Engineering a nanobody against a viral endolysin

The starting design is a 112-residue nanobody that lies against a helical surface and an adjoining loop of a viral endolysin, using its framework as well as its three CDR loops.

Target sequence: MSSLMCMALVIFSEARGEPLKGKQAVAEVVATRSIEWNKDVCGVIYQKGQFTGIRNVKPPKEGTPARKEWEDCHAIAKKYVHDEKAVTKYKVKRPTNFTNRALYFNRGSSCSNGNYKITKIGNHVFCR

Starting nanobody: EVQLVESGGGLVQAGGSLRLSCVASGITFSNLDMAWYRQPPGNERDWVATIHGGDTDYADSVKGRFTVSRDNAKNTLYLQMNSLEPEDTATYYCWDFNNDIWGQGTLVTVSS

All structures and outcomes here are predictions from models, and none has been checked by experiment. Numbering is sequential along each chain and follows no antibody scheme.

The nanobody's D33 and H52 meet target K78, and its F97 rests on target H82. Its W95, D100 and W102 gather around target Y90, while its framework residues Y37, E44, R45 and D46 cover the target loop at V92 and K93. Each mutant alters only the nanobody and is compared with the current lead, initially the starting design.

The first mutant changes D to W at position 33 in CDR1, D to W at 57 in CDR2, and F to M at 97 in CDR3. D33 forms a salt bridge with target K78, D57 grazes target K79, and both D33 and F97 touch target H82. The mutant is superior by the score and becomes the current lead. W33 spreads across target A75, K78, K79 and H82, W57 lies against target K79, and M97 stays on target H82, although the nanobody's H52 leaves target K78. Broad rings covering the hydrocarbon stems of lysines may outweigh the lost salt bridge, but the three contributions cannot be separated.

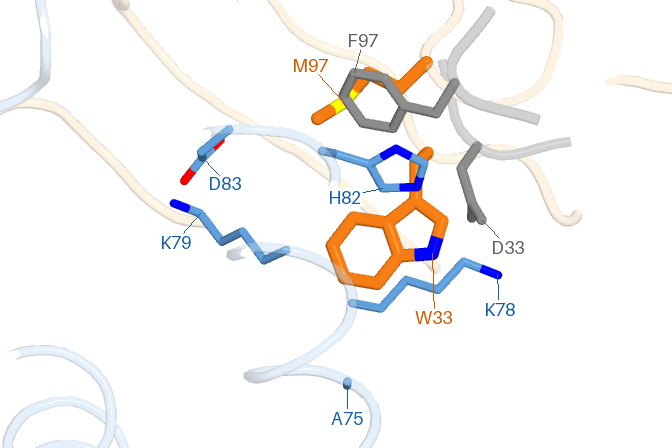
D to W at 33 and F to M at 97, with old side chains gray, new ones orange, and target A75, K78, K79, H82 and D83 blue. In every panel, a dashed line is a polar contact in that particular model; the text follows the consensus of the predictions, so the two can differ.

Next comes D to L at position 55, a CDR2 site with no consistent target contact. This mutant is superior by the score, and L55 is carried forward. The leucine only brushes target L20 and A75, so the benefit may come from placing a nonpolar group instead of a charge beside this hydrophobic patch.

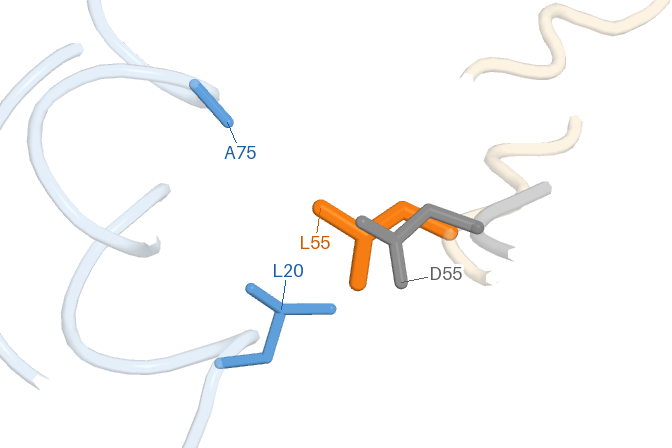
D to L at 55, with target L20 and A75.

T to Q at position 50 lengthens a CDR2 side chain that rests on target K79. By the score, the result is far inferior. Q50 touches the same lysine, so the contacts do not explain the loss; the site may need the particular shape of threonine.

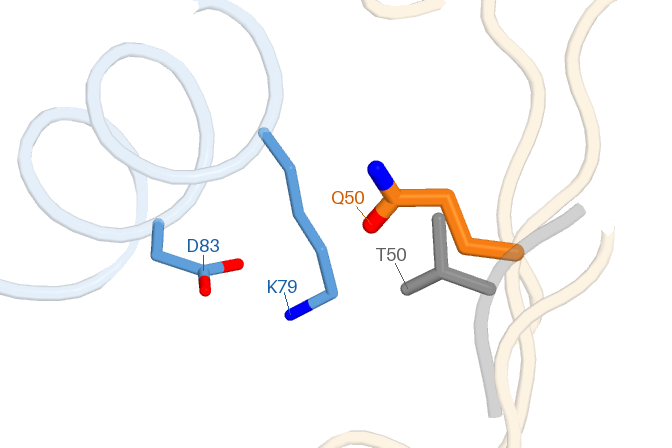
T to Q at 50, with target K79 and D83.

D to P at position 100 replaces a CDR3 aspartate that forms salt bridges with target K85 and K89 and a hydrogen bond to target Y90. The mutant proves inferior by the score. Proline touches only target Y90, and the framework shifts: Y37 leaves target A86, R45 leaves target V92, and W102 moves from target Y90 to V92. The missing polar interactions are a likely cost.

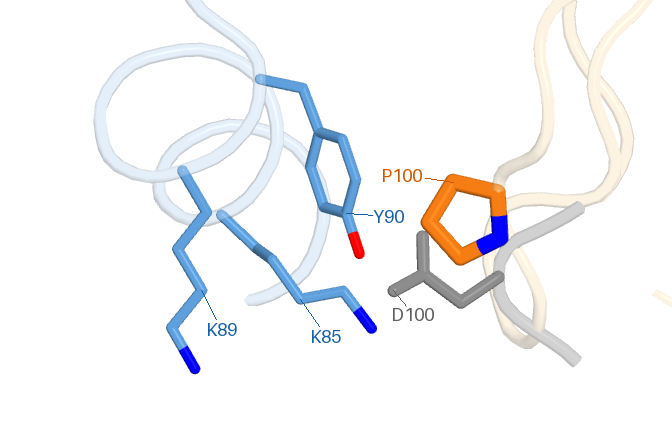
D to P at 100, with target K85, K89 and Y90.

Another mutant combines W to F at position 33, L to H at 55, and D to M at 100. W33 spans target A75, K78, K79 and H82, L55 skims the hydrophobic patch, and D100 pairs with target K85 and K89. The combination is inferior by the score. H55 gains a hydrogen bond to target D72, but F33 no longer reaches target A75, and M100 touches target K89 and Y90 without any salt bridge. These losses may outweigh the gain.

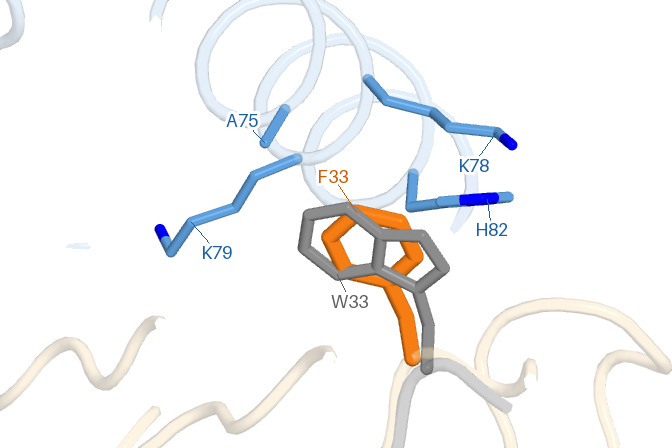
W to F at 33, with target A75, K78, K79 and H82.

D to H at position 100 changes only the aspartate linked to target K85, K89 and Y90. By the score, histidine is inferior. It lies against target K85 and Y90 without the salt bridges or hydrogen bond, which suggests that contact alone cannot replace the carboxylate in this lead.

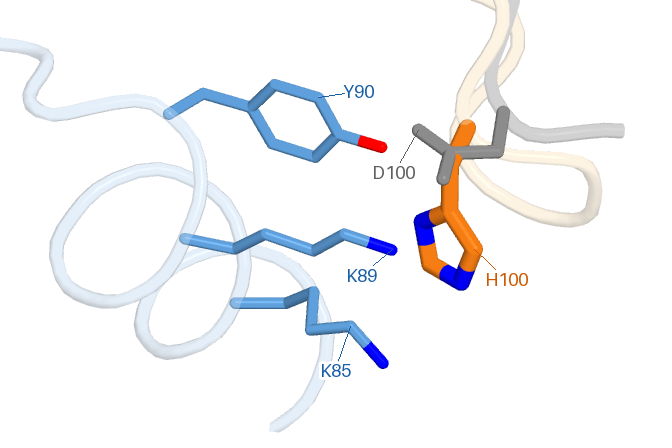
D to H at 100, with target K85, K89 and Y90.

The next mutant carries L to I at position 55, W to D at 57, N to D at 98, and D to E at 100. L55 borders target L20 and A75, W57 covers target K79, N98 has no regular partner, and D100 engages target K85, K89 and Y90. It is inferior by the score. E100 preserves the aspartate's interactions and D98 adds a salt bridge to target K78, but I55 loses touch with the target and D57 scarcely reaches it. Extra charge pairing apparently fails to repay the lost CDR2 packing.

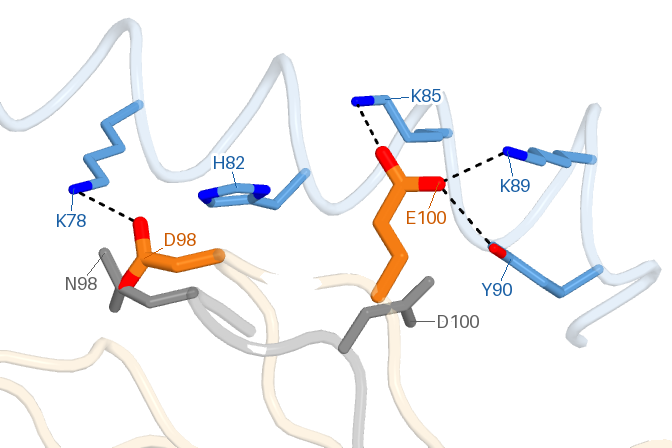
D to E at 100 and N to D at 98, with target K78, K85, K89 and Y90.

T to S at position 50 is then combined with L to Y at 55, W to Y at 95, and D to F at 100. On the target, T50 meets K79, L55 grazes L20 and A75, W95 covers A86 and Y90, and D100 pairs with K85 and K89. This mutant is far inferior by the score. It cannot be placed reliably on the target, so no particular contact can be blamed.

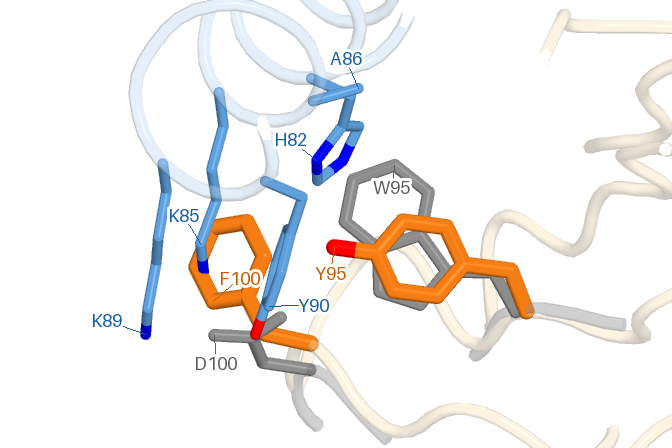
D to F at 100 and W to Y at 95, overlaid on the lead's pose, with target H82, K85, A86, K89 and Y90.

N to E at position 98 puts an acid at a CDR3 site that makes no lasting target contact. The mutant is comparable by the score, and the current lead stays. E98 forms a salt bridge with target K78, while D100 loses its packing against target K85. The two effects may cancel, or an exposed ion pair may be worth little.

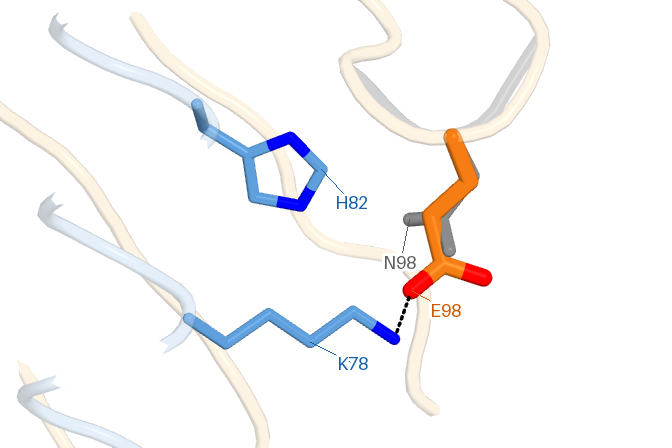
N to E at 98, with target K78 and H82.

The following mutant has W to D at position 33, L to E at 55, W to Y at 57, and M to F at 97. Together the old residues line the target from A75 to H82. It comes out inferior by the score. Y57 and F97 keep their predecessors' partners, but E55 finds none, and D33 contacts only target K78, through a salt bridge. Reduced nonpolar coverage is a plausible cause.

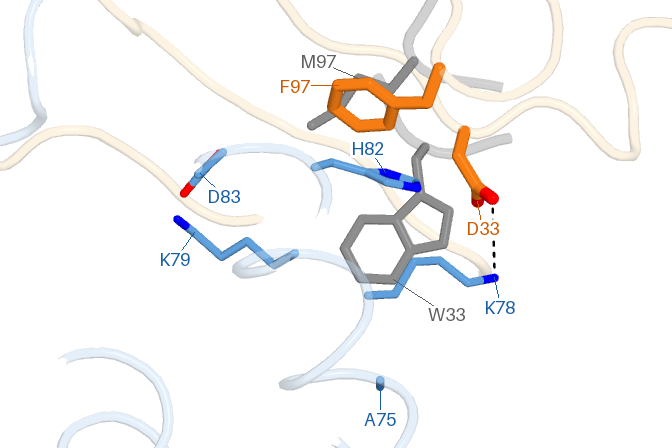
W to D at 33 and M to F at 97, with target A75, K78, K79 and H82.

F to L at position 29 comes with L to T at 55 and W to D at 57. F29 has no stable target contact, L55 edges the hydrophobic patch, and W57 rests on target K79. By the score, this mutant is inferior by a wide margin. Neither L29 nor T55 engages the target, D57 hardly does, and W33 loses target H82. Weaker CDR2 packing probably contributes, although position 29 could also affect the shape of CDR1.

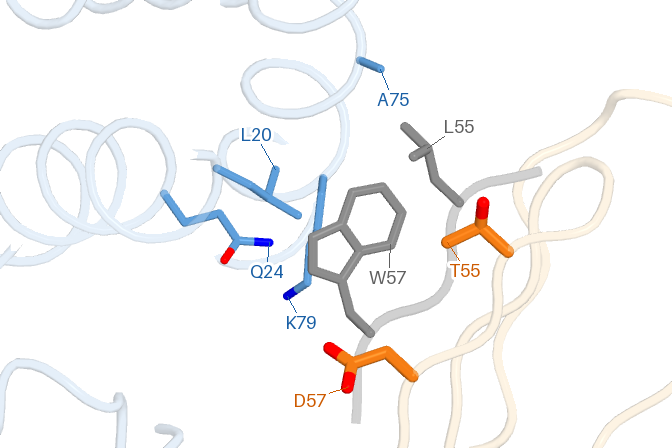
W to D at 57 and L to T at 55, with target L20, Q24, A75 and K79.

Another combination changes G to S at position 54, T to I at 56, N to E at 98, and D to P at 100. Of the old residues, only D100 consistently contacts the target, at K85, K89 and Y90. The mutant is superior by the score, and all four mutations enter the current lead. E98 pairs with target K78 and leans on target H82, P100 touches target Y90, and M97 gains a backbone hydrogen bond to target K85. S54 and I56 have no regular target partners. Since P100 alone is inferior and E98 alone is neutral, the gain may reflect cooperation within CDR3, an indirect effect of the CDR2 mutations, or both.

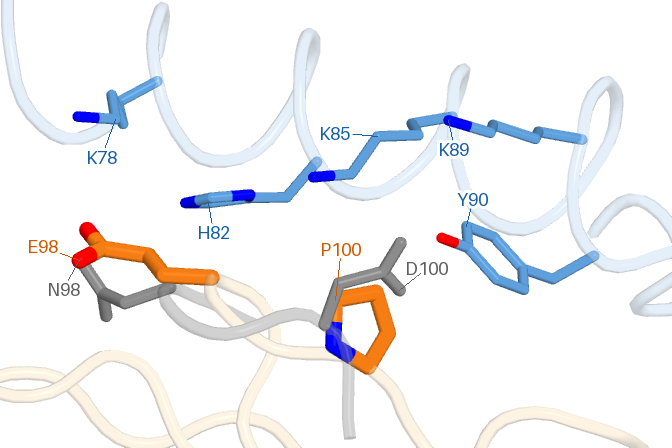
D to P at 100 and N to E at 98, with target K78, H82, K85, K89 and Y90.

This lead receives I to T at position 56, W to D at 57, E to D at 98, and P to D at 100. I56 has no partner, W57 covers target K79 and here also forms a hydrogen bond to target Q24, E98 meets target K78 and H82, and P100 meets target Y90. The result is far inferior by the score. D100 recovers its salt bridges and D98 keeps one with target K78, but D57 only grazes target K79, D98 misses target H82, and M97 loses its backbone hydrogen bond. Ion pairs again seem a poor exchange for close fit.

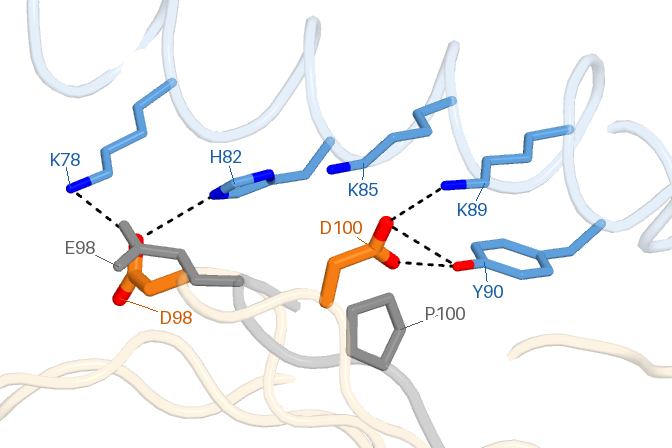
P to D at 100 and E to D at 98, with target K78, H82, K85, K89 and Y90.

Next are T to I at position 50, L to K at 55, and P to D at 100. In this lead, T50 lightly touches target K79, L55 skims target L20 and A75, and P100 rests on target Y90. The score marks this mutant as greatly inferior. I50 presses against target K79, K55 pairs with target D72, and D100 pairs with target K89, while E98 leaves target H82. Replacing T50 is one suspect, given the glutamine result, but its effect is not isolated here.

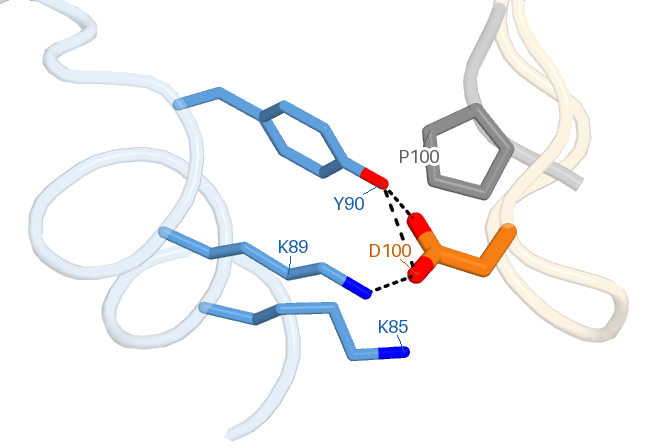
P to D at 100, with target K85, K89 and Y90.

L to F at position 55, W to F at 57, and P to A at 100 alter the residues facing, respectively, target L20 and A75, Q24 and K79, and Y90. Together they are far inferior by the score. F55 touches target D72 and A75, F57 keeps both partners but cannot form the hydrogen bond to target Q24, and A100 stays on target Y90. M97 loses its backbone hydrogen bond and E98 leaves target H82, perhaps because proline helps to hold CDR3 in shape.

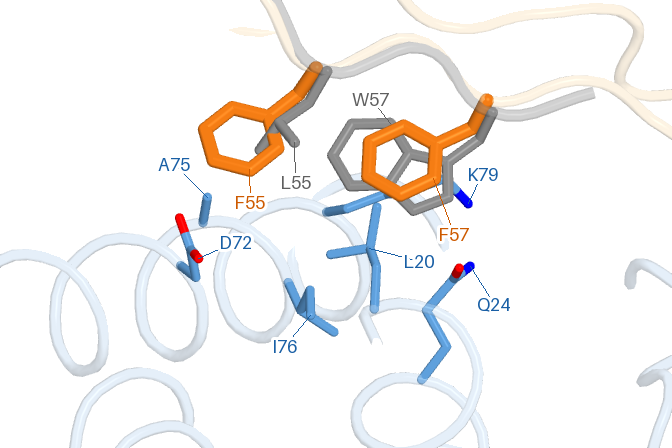
W to F at 57 and L to F at 55, with target L20, Q24, D72, A75 and K79.

A further mutant has W to D at position 33, W to V at 95, and M to K at 97. W33 covers target A75, K78, K79 and H82, W95 covers target A86 and Y90, and M97 contacts target H82 and K85. By the score, it is much inferior. D33 and K97 form salt bridges with target K78 and D83, respectively, but V95 makes no sustained contact. Removing two large aromatic surfaces probably costs more than the charges return.

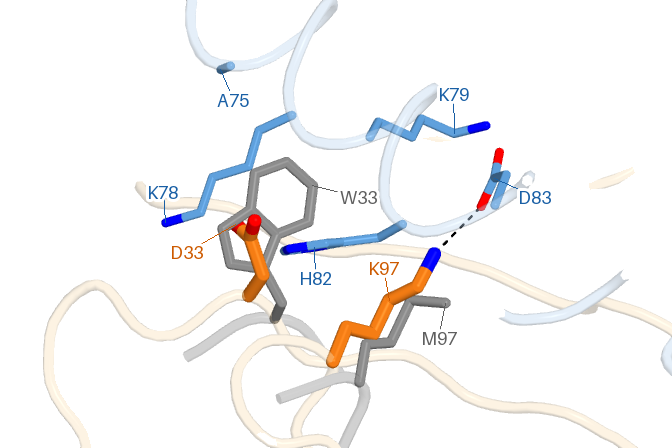
W to D at 33 and M to K at 97, with target A75, K78, K79, H82 and D83.

L to D at position 55 is combined with E to Q at 98 and P to D at 100. L55 borders the hydrophobic patch, E98 engages target K78 and H82, and P100 touches target Y90. This mutant is inferior by the score. D55 just reaches target A75, Q98 loses the salt bridge and only brushes target H82, and D100 pairs with target K89. Undoing the favorable leucine mutation likely accounts for part of the loss.

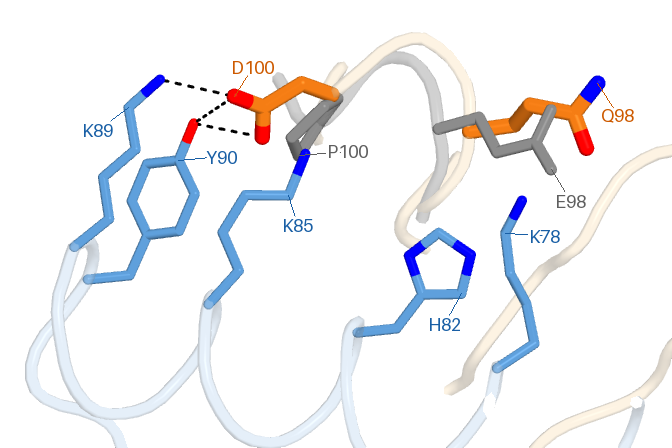
P to D at 100 and E to Q at 98, with target K78, H82, K85, K89 and Y90.

The best design overall is therefore the lead carrying W33, S54, L55, I56, W57, M97, E98 and P100. It is far superior to the starting design by the score, and its interface is predicted with confidence.

Final nanobody: EVQLVESGGGLVQAGGSLRLSCVASGITFSNLWMAWYRQPPGNERDWVATIHGSLIWYADSVKGRFTVSRDNAKNTLYLQMNSLEPEDTATYYCWDMENPIWGQGTLVTVSS

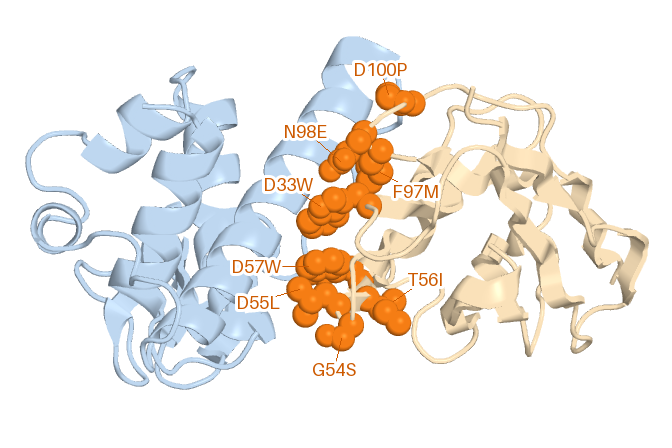
The final complex, with the target pale blue, the nanobody pale orange, and side chains that differ from the start as orange spheres.

Although this site is rich in lysine, the predictions favor broad packing over additional salt bridges. They favor tryptophan at nanobody position 33 across target A75, K78, K79 and H82, at 57 against target K79 and Q24, and at 95 over target A86 and Y90, though each of these preferences comes from combined mutations. Single mutations support leucine at 55, beside target L20 and A75, and threonine at 50. The nanobody's Y37, E44, R45 and W102 hold the target loop at V92 and K93, but alternatives there are unexplored.

In CDR3, the favored arrangement is M97 on target H82, E98 reaching target K78 and H82, and P100 on target Y90, accompanied by S54 and I56 in CDR2. Without the accompanying mutations at 54, 56 and 98, position 100 does better as an aspartate paired with target K85 and K89. The predictions argue against replacing T50, putting a charge at 55, or trading any of the three tryptophans for a smaller or acidic side chain, even when the exchange creates a salt bridge.